Engineer: The target is an iron-sulfur cluster assembly accessory protein from Cyanophyceae, and the binder is an antibody Fv.

Target sequence: MITLTESAIQELKRLRSKYEKEGSQPILRLGVKPSGCSGLSYTMNFEPQANPDDHTFDFGEIRVAVDPLSMTFIQGLTVDFSEDLLGGGFRFKNPNAVASCGCGTSFATAETAAAVGH

Starting design: VH: EVQLVQSGAEVKKPGASVKVSCKASGYTFTNNGIHWVRQAPGQGLEWIGYIYPGDGKTTYRRKFQGRVTMTADTSTSTVYMELSSLRSEDTAVYYCARLGRSPPALEYWGQGTLVTVSS VL: DVQVTQSPSSLSASVGDRVTITCRSSQSTDDEDALVVLSWYLHKPGKAPQLLIYEISKRASGVPDRFSGSGSGTDFTLTISSLQPEDFATYYCQQQSAYTSTFGQGTKVEIK

A model of the two together, with the target as the first chain:
Amino acid sequence: MITLTESAIQELKRLRSKYEKEGSQPILRLGVKPSGCSGLSYTMNFEPQANPDDHTFDFGEIRVAVDPLSMTFIQGLTVDFSEDLLGGGFRFKNPNAVASCGCGTSFATAETAAAVGH
Amino acid sequence: EVQLVQSGAEVKKPGASVKVSCKASGYTFTNNGIHWVRQAPGQGLEWIGYIYPGDGKTTYRRKFQGRVTMTADTSTSTVYMELSSLRSEDTAVYYCARLGRSPPALEYWGQGTLVTVSS
Amino acid sequence: DVQVTQSPSSLSASVGDRVTITCRSSQSTDDEDALVVLSWYLHKPGKAPQLLIYEISKRASGVPDRFSGSGSGTDFTLTISSLQPEDFATYYCQQQSAYTSTFGQGTKVEIK
């Protein structure tokens, strides 16, 4: 299960409006990639449509797609948006993470944390 | 500890179907996908597909599309792989496998199920 | 579909030899927008496959340090620095992408 907070939904709607000028209602692809300060980084991209094999989640005006591989790493993820000090940023609360970088956009699993030597 | 225990060997005729079971234990069944991999005699490992028990979502290798069906029973923590329209080249040992907790690699494997297709 | 080709298909070696196996994929692992990973497995008759290397170069738990992996893009290598009696087996590389997984054809390492 993926969760978006109300503040995250509102910010995603604002960002999505740039793509709606092309005449389509895109889906948000949420996933992970190798890199970042802790071994894995979250990715978010608007795309024209989901792949048939994606896990899909409907939050009303925002629909999310997650590929099967990424789903293993972000099952139960909550995406939040905070407008604190520096004009805001997305925050990721991931029950699969055992460490996160200070910016909150990277995380390590138990295996990755052990390999880094912490 | 994670364990994957498969059903016993099967002998089938060409044109029949086979349904292999994989009972999982030692983890939250709905939190990880189960992959199916086979090895025919004298051949290498061949990936068949994947099922995520949490939502029943499946992905099949194109070669098997239309002949394979994977299902999950959360009440028994068991995944099933059904292969239909069997041919002699489907004779193989069939494995279920699960990704490791951290690595995106198949760390946990079932013991294998021999399926023999002969006339 | 992604194609994964191993080389050689078999080799003969003695205990203590350095062994190198290569793996080539039709899909690059360098896609910065997606998780695409390469792993290596050991397989002996009558046993389930065993994970050796994940994410190109990381050893799985309990795997001896004589096993190492390297590579990038489409070309990858498994190296066994000093072959031991228990290392005679068939080795497979595997590429995992978002939607599919593909194994190489395998490399059988036999005693000379």

Where on the target does the antibody sit?

Analyst: The site combines a helical stretch, with P68, L69, M71, T72 and F73, and an acidic loop running from N51 to D54, followed by H55 on a strand. R29, P34, D67 and Q75 are among the surrounding residues. Antibody residues are always marked heavy or light, the rest are the target's, and numbering is sequential along each chain. All structures and effects here come from computation, and none is an experimental measurement.

Engineer: With the start as the working design, what happens with heavy K57S in CDR-H2 and light Q96W in CDR-L3?

Analyst: The modelled interface deteriorates sharply, and neither edit is kept. Heavy K57 hydrogen-bonds to the backbone of P52 and lies against D53 and H55, while light Q96 rests on L69. Serine may be too short to cover the loop, or tryptophan too large beside L69. The candidate has no reliable pose, and the two effects cannot be separated.

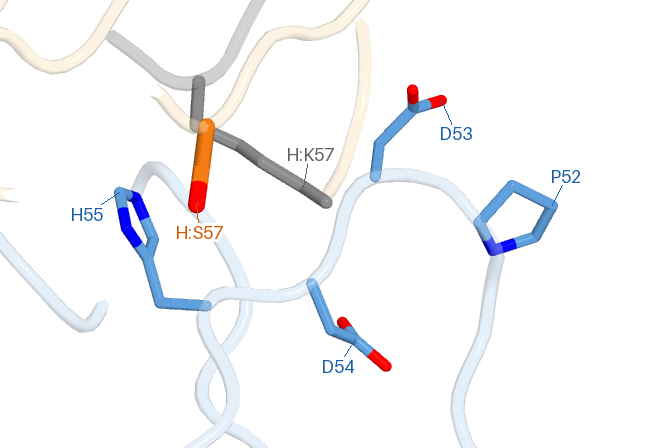
Heavy K57S is shown with the old side chain in gray, the new one in orange, and target residues P52, D53, D54 and H55 in blue. Here and below, any dashes link polar atoms that lie close in one sampled model; a bond that most other predictions lack is treated as absent in the text.

Engineer: What about light Y99Q on its own, in CDR-L3?

Analyst: That is predicted to diminish binding greatly, so the tyrosine stays. Light Y99 hydrogen-bonds to R29 and D54 and fits against N51, D53, D54, D67 and P68. The glutamine version cannot be placed with confidence. Glutamine can also form hydrogen bonds, so the likely loss is the broad, rigid ring that covers this patch while positioning a hydroxyl.

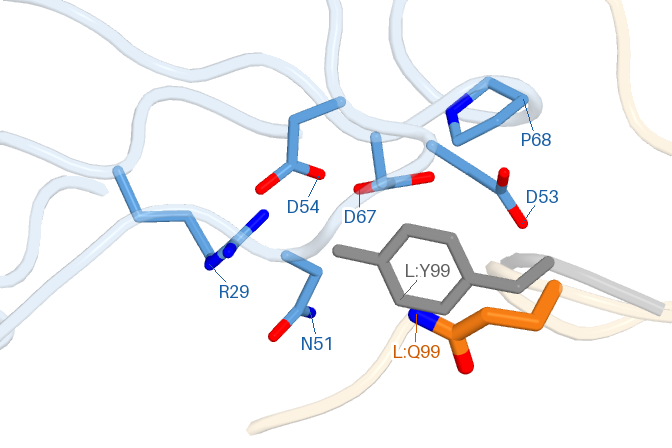
Light Y99Q is shown with target residues R29, N51, D53, D54, D67 and P68.

Engineer: How do heavy Y52T and heavy T59H fare together in CDR-H2?

Analyst: The modelled interface deteriorates, and both are dropped. Heavy Y52 lies across H55 and M71 and hydrogen-bonds to Q75, while heavy T59 sits against D53. The new contacts are too uncertain to describe. Threonine probably cannot span the surface the ring covers, but the larger histidine could also be responsible.

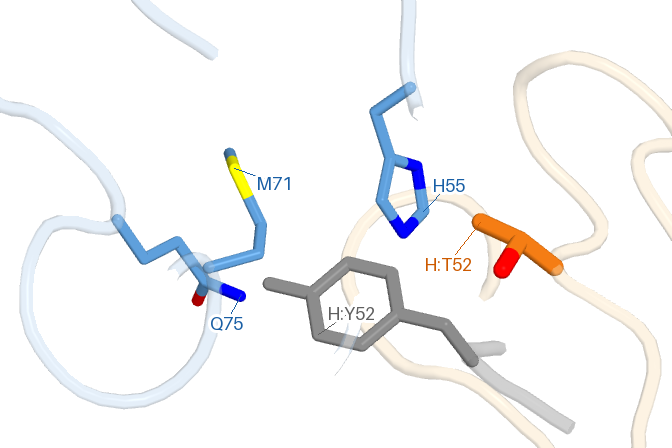
Heavy Y52T appears beside target residues H55, M71 and Q75.

Engineer: And a candidate with heavy T58E in CDR-H2 and light A34Q in CDR-L1?

Analyst: The pair is predicted to boost binding, and both edits enter the working design. Before and after, heavy position 58 only grazes D53 and light position 34 only grazes P34. Both gain longer polar side chains at the rim, but the contacts do not explain the gain, and neither edit can be credited alone.

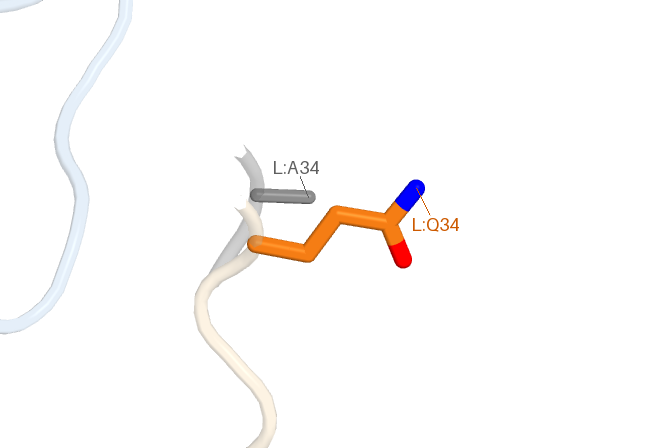
Light A34Q is shown with no target residue close enough to draw.

Engineer: What comes of heavy G100Y in CDR-H3 with light E55P in CDR-L2?

Analyst: Together they are predicted to diminish binding, so the working design takes neither. The original residues have no consistent contact with the target, and the candidate settles into no dependable pose, so contacts offer no explanation. Glycine allows backbone shapes that tyrosine disfavors, and proline restricts the backbone, so either edit might distort a binding loop.

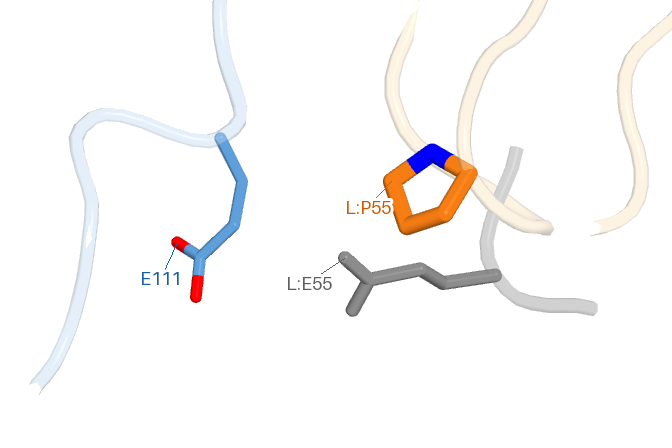
Light E55P is shown with target residue E111.

Engineer: What does light E32V do in CDR-L1?

Analyst: Predicted binding stays about the same, and the glutamate is retained. Light E32 brushes K33 and P34, and valine brushes just K33. An acid near a lysine might suggest a salt bridge, but removing the charge changes little, so any attraction there seems unimportant.

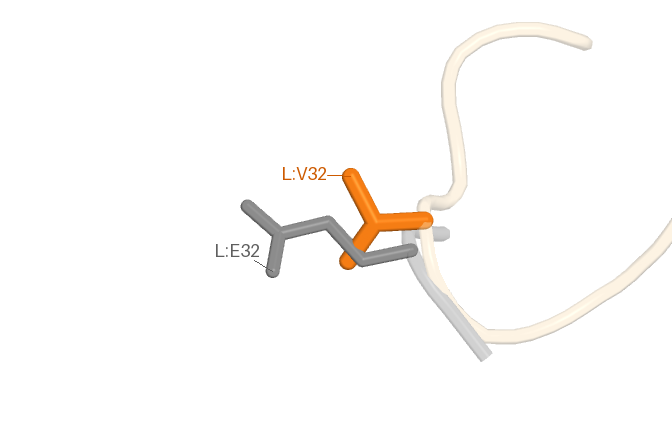
Light E32V appears with no target residue near enough to include.

Engineer: How does light A98M turn out in CDR-L3?

Analyst: With methionine the modelled interface deteriorates, so alanine stays. Either residue sits against D67 and makes a backbone-to-backbone hydrogen bond with L69, so the contacts do not reveal the cause. That bond holds the two main chains close, and a long, flexible side chain may be costly to accommodate when it gains no new partner.

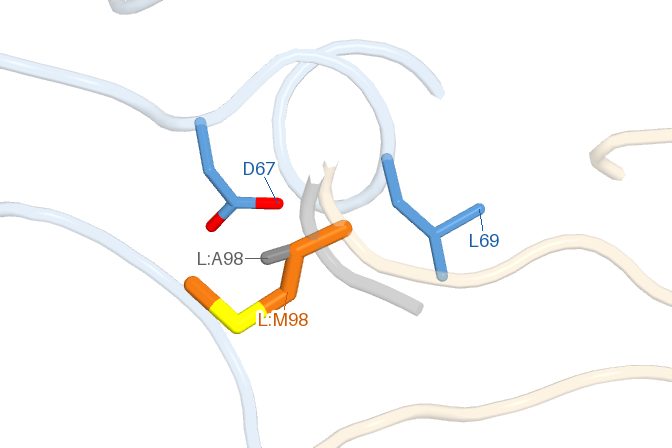
Light A98M is drawn beside target residues D67 and L69.

Engineer: Back in CDR-H2, what about heavy K57L alone?

Analyst: The modelled interface holds roughly level, and the working design keeps lysine. Heavy K57 lies along D53, D54 and H55 and hydrogen-bonds to the backbone of P52. Leucine loses that bond but covers the same stretch. This suggests that lysine's hydrocarbon stem supplies much of its value, and that a positive charge is optional even beside these aspartates.

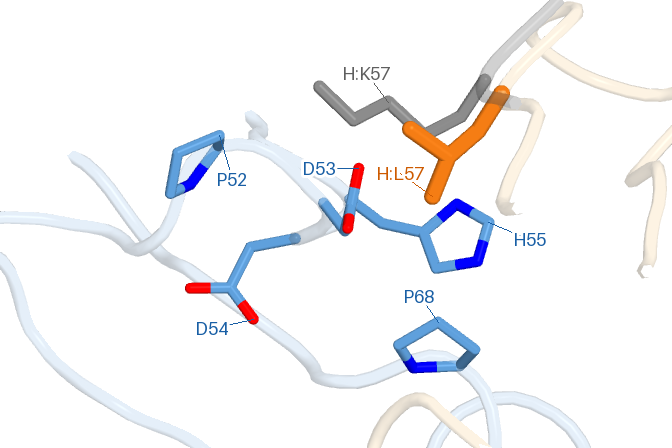
Heavy K57L is shown with target residues P52, D53, D54, H55 and P68.

Engineer: Suppose a candidate pairs heavy N31T in CDR-H1 with light D33N in CDR-L1?

Analyst: There is little change in predicted binding, and neither edit is carried forward. Heavy position 31 trades a faint contact with Q75 for one with T72, and light position 33 trades one with K33 for one with T43. Elsewhere, heavy K57 gains a hydrogen bond to the backbone of D54, with no evident net benefit. Both edited positions appear to tolerate these similarly sized polar replacements.

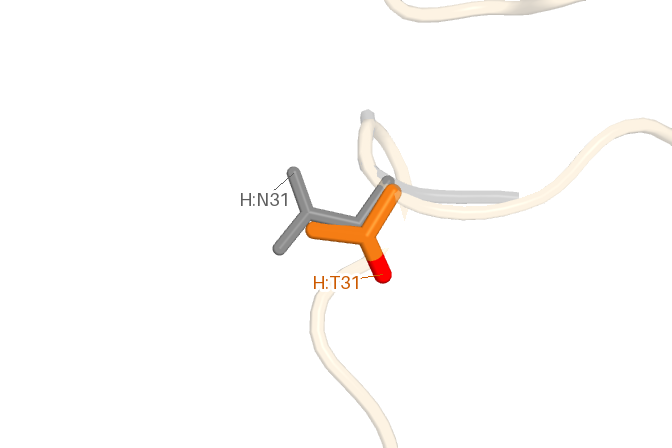
Heavy N31T is shown with the old binder overlaid on the new pose and no target residue close enough to draw.

Engineer: What is the effect of heavy Y52W in CDR-H2?

Analyst: The modelled interface improves, and tryptophan joins the working design. Tyrosine covers H55 and M71 and reaches Q75 through a hydrogen bond. Tryptophan gives up that bond and instead lies against all three residues. The larger ring system probably fits this surface well enough to outweigh the lost polar contact.

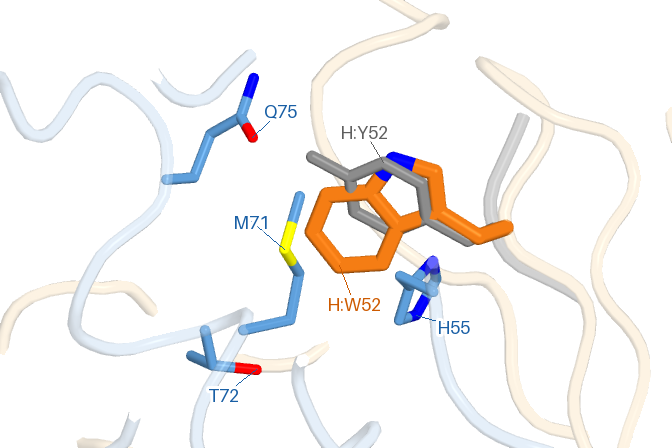
Heavy Y52W appears with target residues H55, M71, T72 and Q75.

Engineer: And light V37L in CDR-L1?

Analyst: Leucine is predicted to boost binding, so it is carried forward. Valine scarcely reaches L69, whereas leucine, one carbon longer, nestles against it. Covering more of that hydrophobic side chain is a plausible source of the gain. The interface also shifts elsewhere, which may contribute: heavy R101 comes to rest on T72 and N96 and hydrogen-bonds to the backbone of T72, while light Y54 in the framework loses contact with E111.

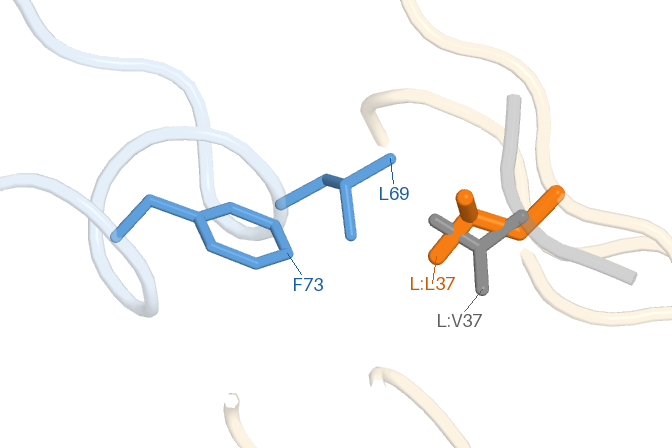
Light V37L is drawn with target residues L69 and F73.

Engineer: How does the candidate with heavy D55Y in CDR-H2 compare?

Analyst: Its modelled interface deteriorates, and aspartate remains. Heavy D55 hydrogen-bonds to H55. Tyrosine loses that bond, although it spreads over M1, H55, M71 and Q75 and hydrogen-bonds to Q75 and the backbone of M1. The compact pairing of acid and histidine may be worth more than this wider footprint, part of which relies on a potentially mobile chain end.

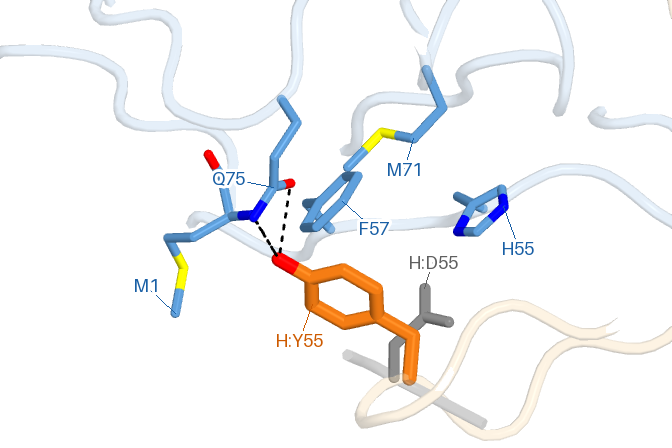
Heavy D55Y is shown among target residues M1, H55, F57, M71 and Q75.

Engineer: What happens with heavy R101T in CDR-H3?

Analyst: Predicted binding is essentially unchanged, so arginine stays in the working design. Heavy R101 lies against T72 and N96, hydrogen-bonding to N96 and to the backbone of T72. Threonine loses those bonds but sits against T72 and F73, and the hydrogen bond from its own backbone to T109 persists. The new contact with F73 may compensate, or arginine's bonds may offer little advantage over bonds to water.

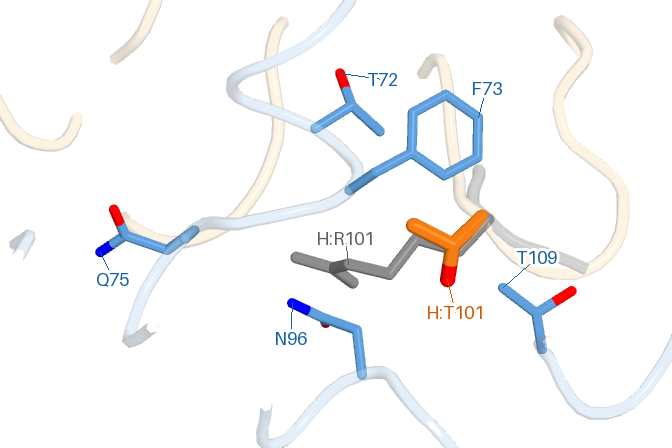
Heavy R101T appears with target residues T72, F73, Q75, N96 and T109.

Engineer: What about heavy K57Y in CDR-H2?

Analyst: It is predicted to diminish binding severely, and it is left out. Tyrosine keeps lysine's contacts with D53, D54 and H55, adds P68, and hydrogen-bonds to the backbone of D53 instead of P52. Nearby, heavy Y50 loses a hydrogen bond to H55. Since leucine manages without the charge or the P52 bond, the likelier problem is that a bulky, rigid ring disturbs the fit around H55.

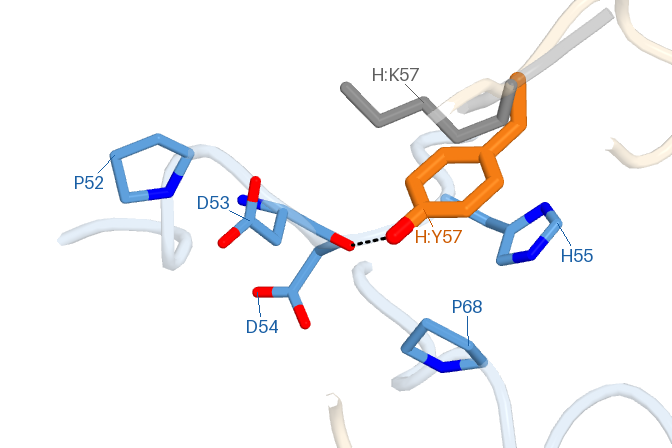
Heavy K57Y is drawn beside target residues P52, D53, D54, H55 and P68.

Engineer: How does heavy Y50L in CDR-H2 do alongside light D33N in CDR-L1?

Analyst: The modelled interface is about as good as before, and neither edit is adopted. Leucine preserves the tyrosine's contact with P68 but cannot hydrogen-bond to H55, while light position 33 skims K33 either way. Heavy S102 gains a hydrogen bond to the backbone of T109, and heavy N31 loses one to Q75. The bond from heavy Y50 to H55 thus looks dispensable here, so its loss alone is unlikely to explain the heavy K57Y result.

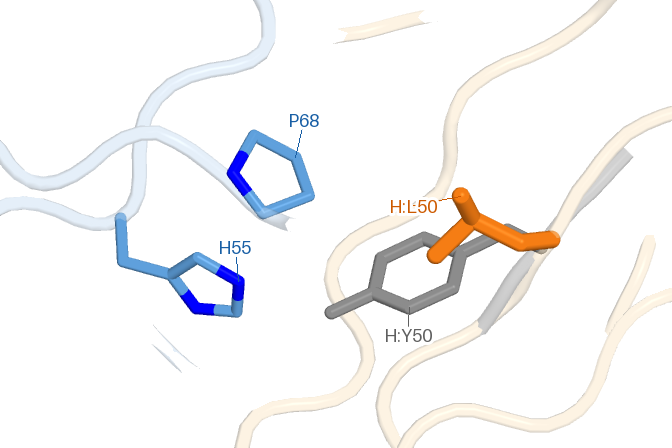
Heavy Y50L is shown with target residues H55 and P68.

Engineer: And heavy K57R with heavy T59E, both in CDR-H2?

Analyst: The modelled interface deteriorates greatly, and the working design stands. Arginine stays against H55 but no longer lies along D53 and D54, and it exchanges lysine's P52 bond for hydrogen bonds to T56 and the backbone of D54. Glutamate touches D53 as threonine does, but brings a negative charge close to it. Heavy D55 gains contact with H55 and light Y99 a hydrogen bond to N51, without rescuing the candidate. Charge repulsion is a plausible cause, though arginine's altered fit could also matter.

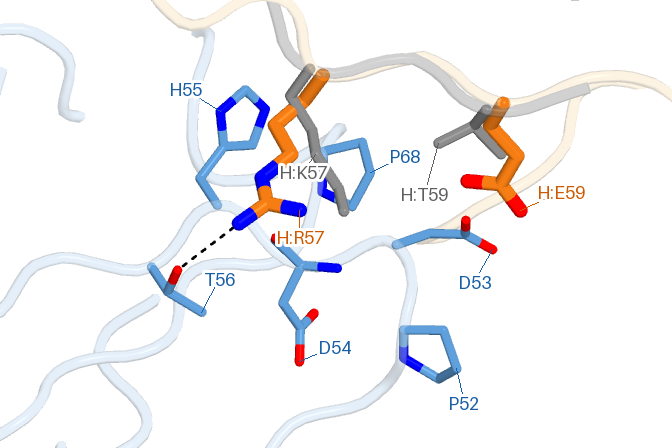
Heavy K57R and heavy T59E appear with target residues P52, D53, D54, H55, T56 and P68.

Engineer: Which design comes out best overall?

Analyst: It is the working design with heavy Y52W, heavy T58E, light A34Q and light V37L. Its modelled interface improves greatly on the start and is predicted with confidence.

Final design: VH: EVQLVQSGAEVKKPGASVKVSCKASGYTFTNNGIHWVRQAPGQGLEWIGYIWPGDGKETYRRKFQGRVTMTADTSTSTVYMELSSLRSEDTAVYYCARLGRSPPALEYWGQGTLVTVSS VL: DVQVTQSPSSLSASVGDRVTITCRSSQSTDDEDQLVLLSWYLHKPGKAPQLLIYEISKRASGVPDRFSGSGSGTDFTLTISSLQPEDFATYYCQQQSAYTSTFGQGTKVEIK

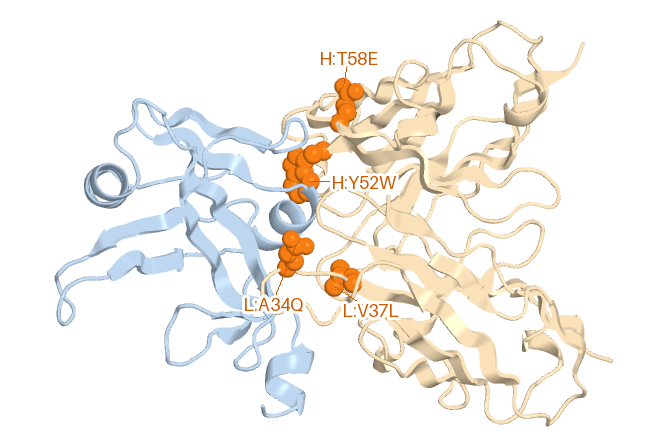
The whole final complex is shown with the target in pale blue, the binder in pale orange, and the side chains that differ from the start as orange spheres.

Engineer: So what does this target want from a binder?

Analyst: The predictions favor two aromatic anchors: tyrosine at light 99, covering the acidic loop and P68 while bonding to R29 and D54, and tryptophan at heavy 52, across H55, M71, T72 and Q75. They also favor hydrophobic cover for the helix, with leucine at light 37 against L69. Light L35, heavy L99 and heavy P104 add to that cover, though no candidate varies them. Compact residues are preferred at light 98, where alanine sits close to the target's backbone, and at heavy 55, where aspartate pairs with H55. Heavy 57 suits lysine or leucine, and heavy E58 and light Q34 are favored as a pair.

The predictions argue against replacing light Y99 with glutamine, placing tyrosine at heavy 55 or 57, and enlarging light 98 to methionine. More tentatively, because the edits come in pairs, they discourage an acid at heavy 59 beside D53, small side chains at heavy 52 and 57, tryptophan at light 96, and backbone restrictions at heavy 100 and light 55. Overall, they reward a side chain that fits its local surface more reliably than one that adds hydrogen bonds.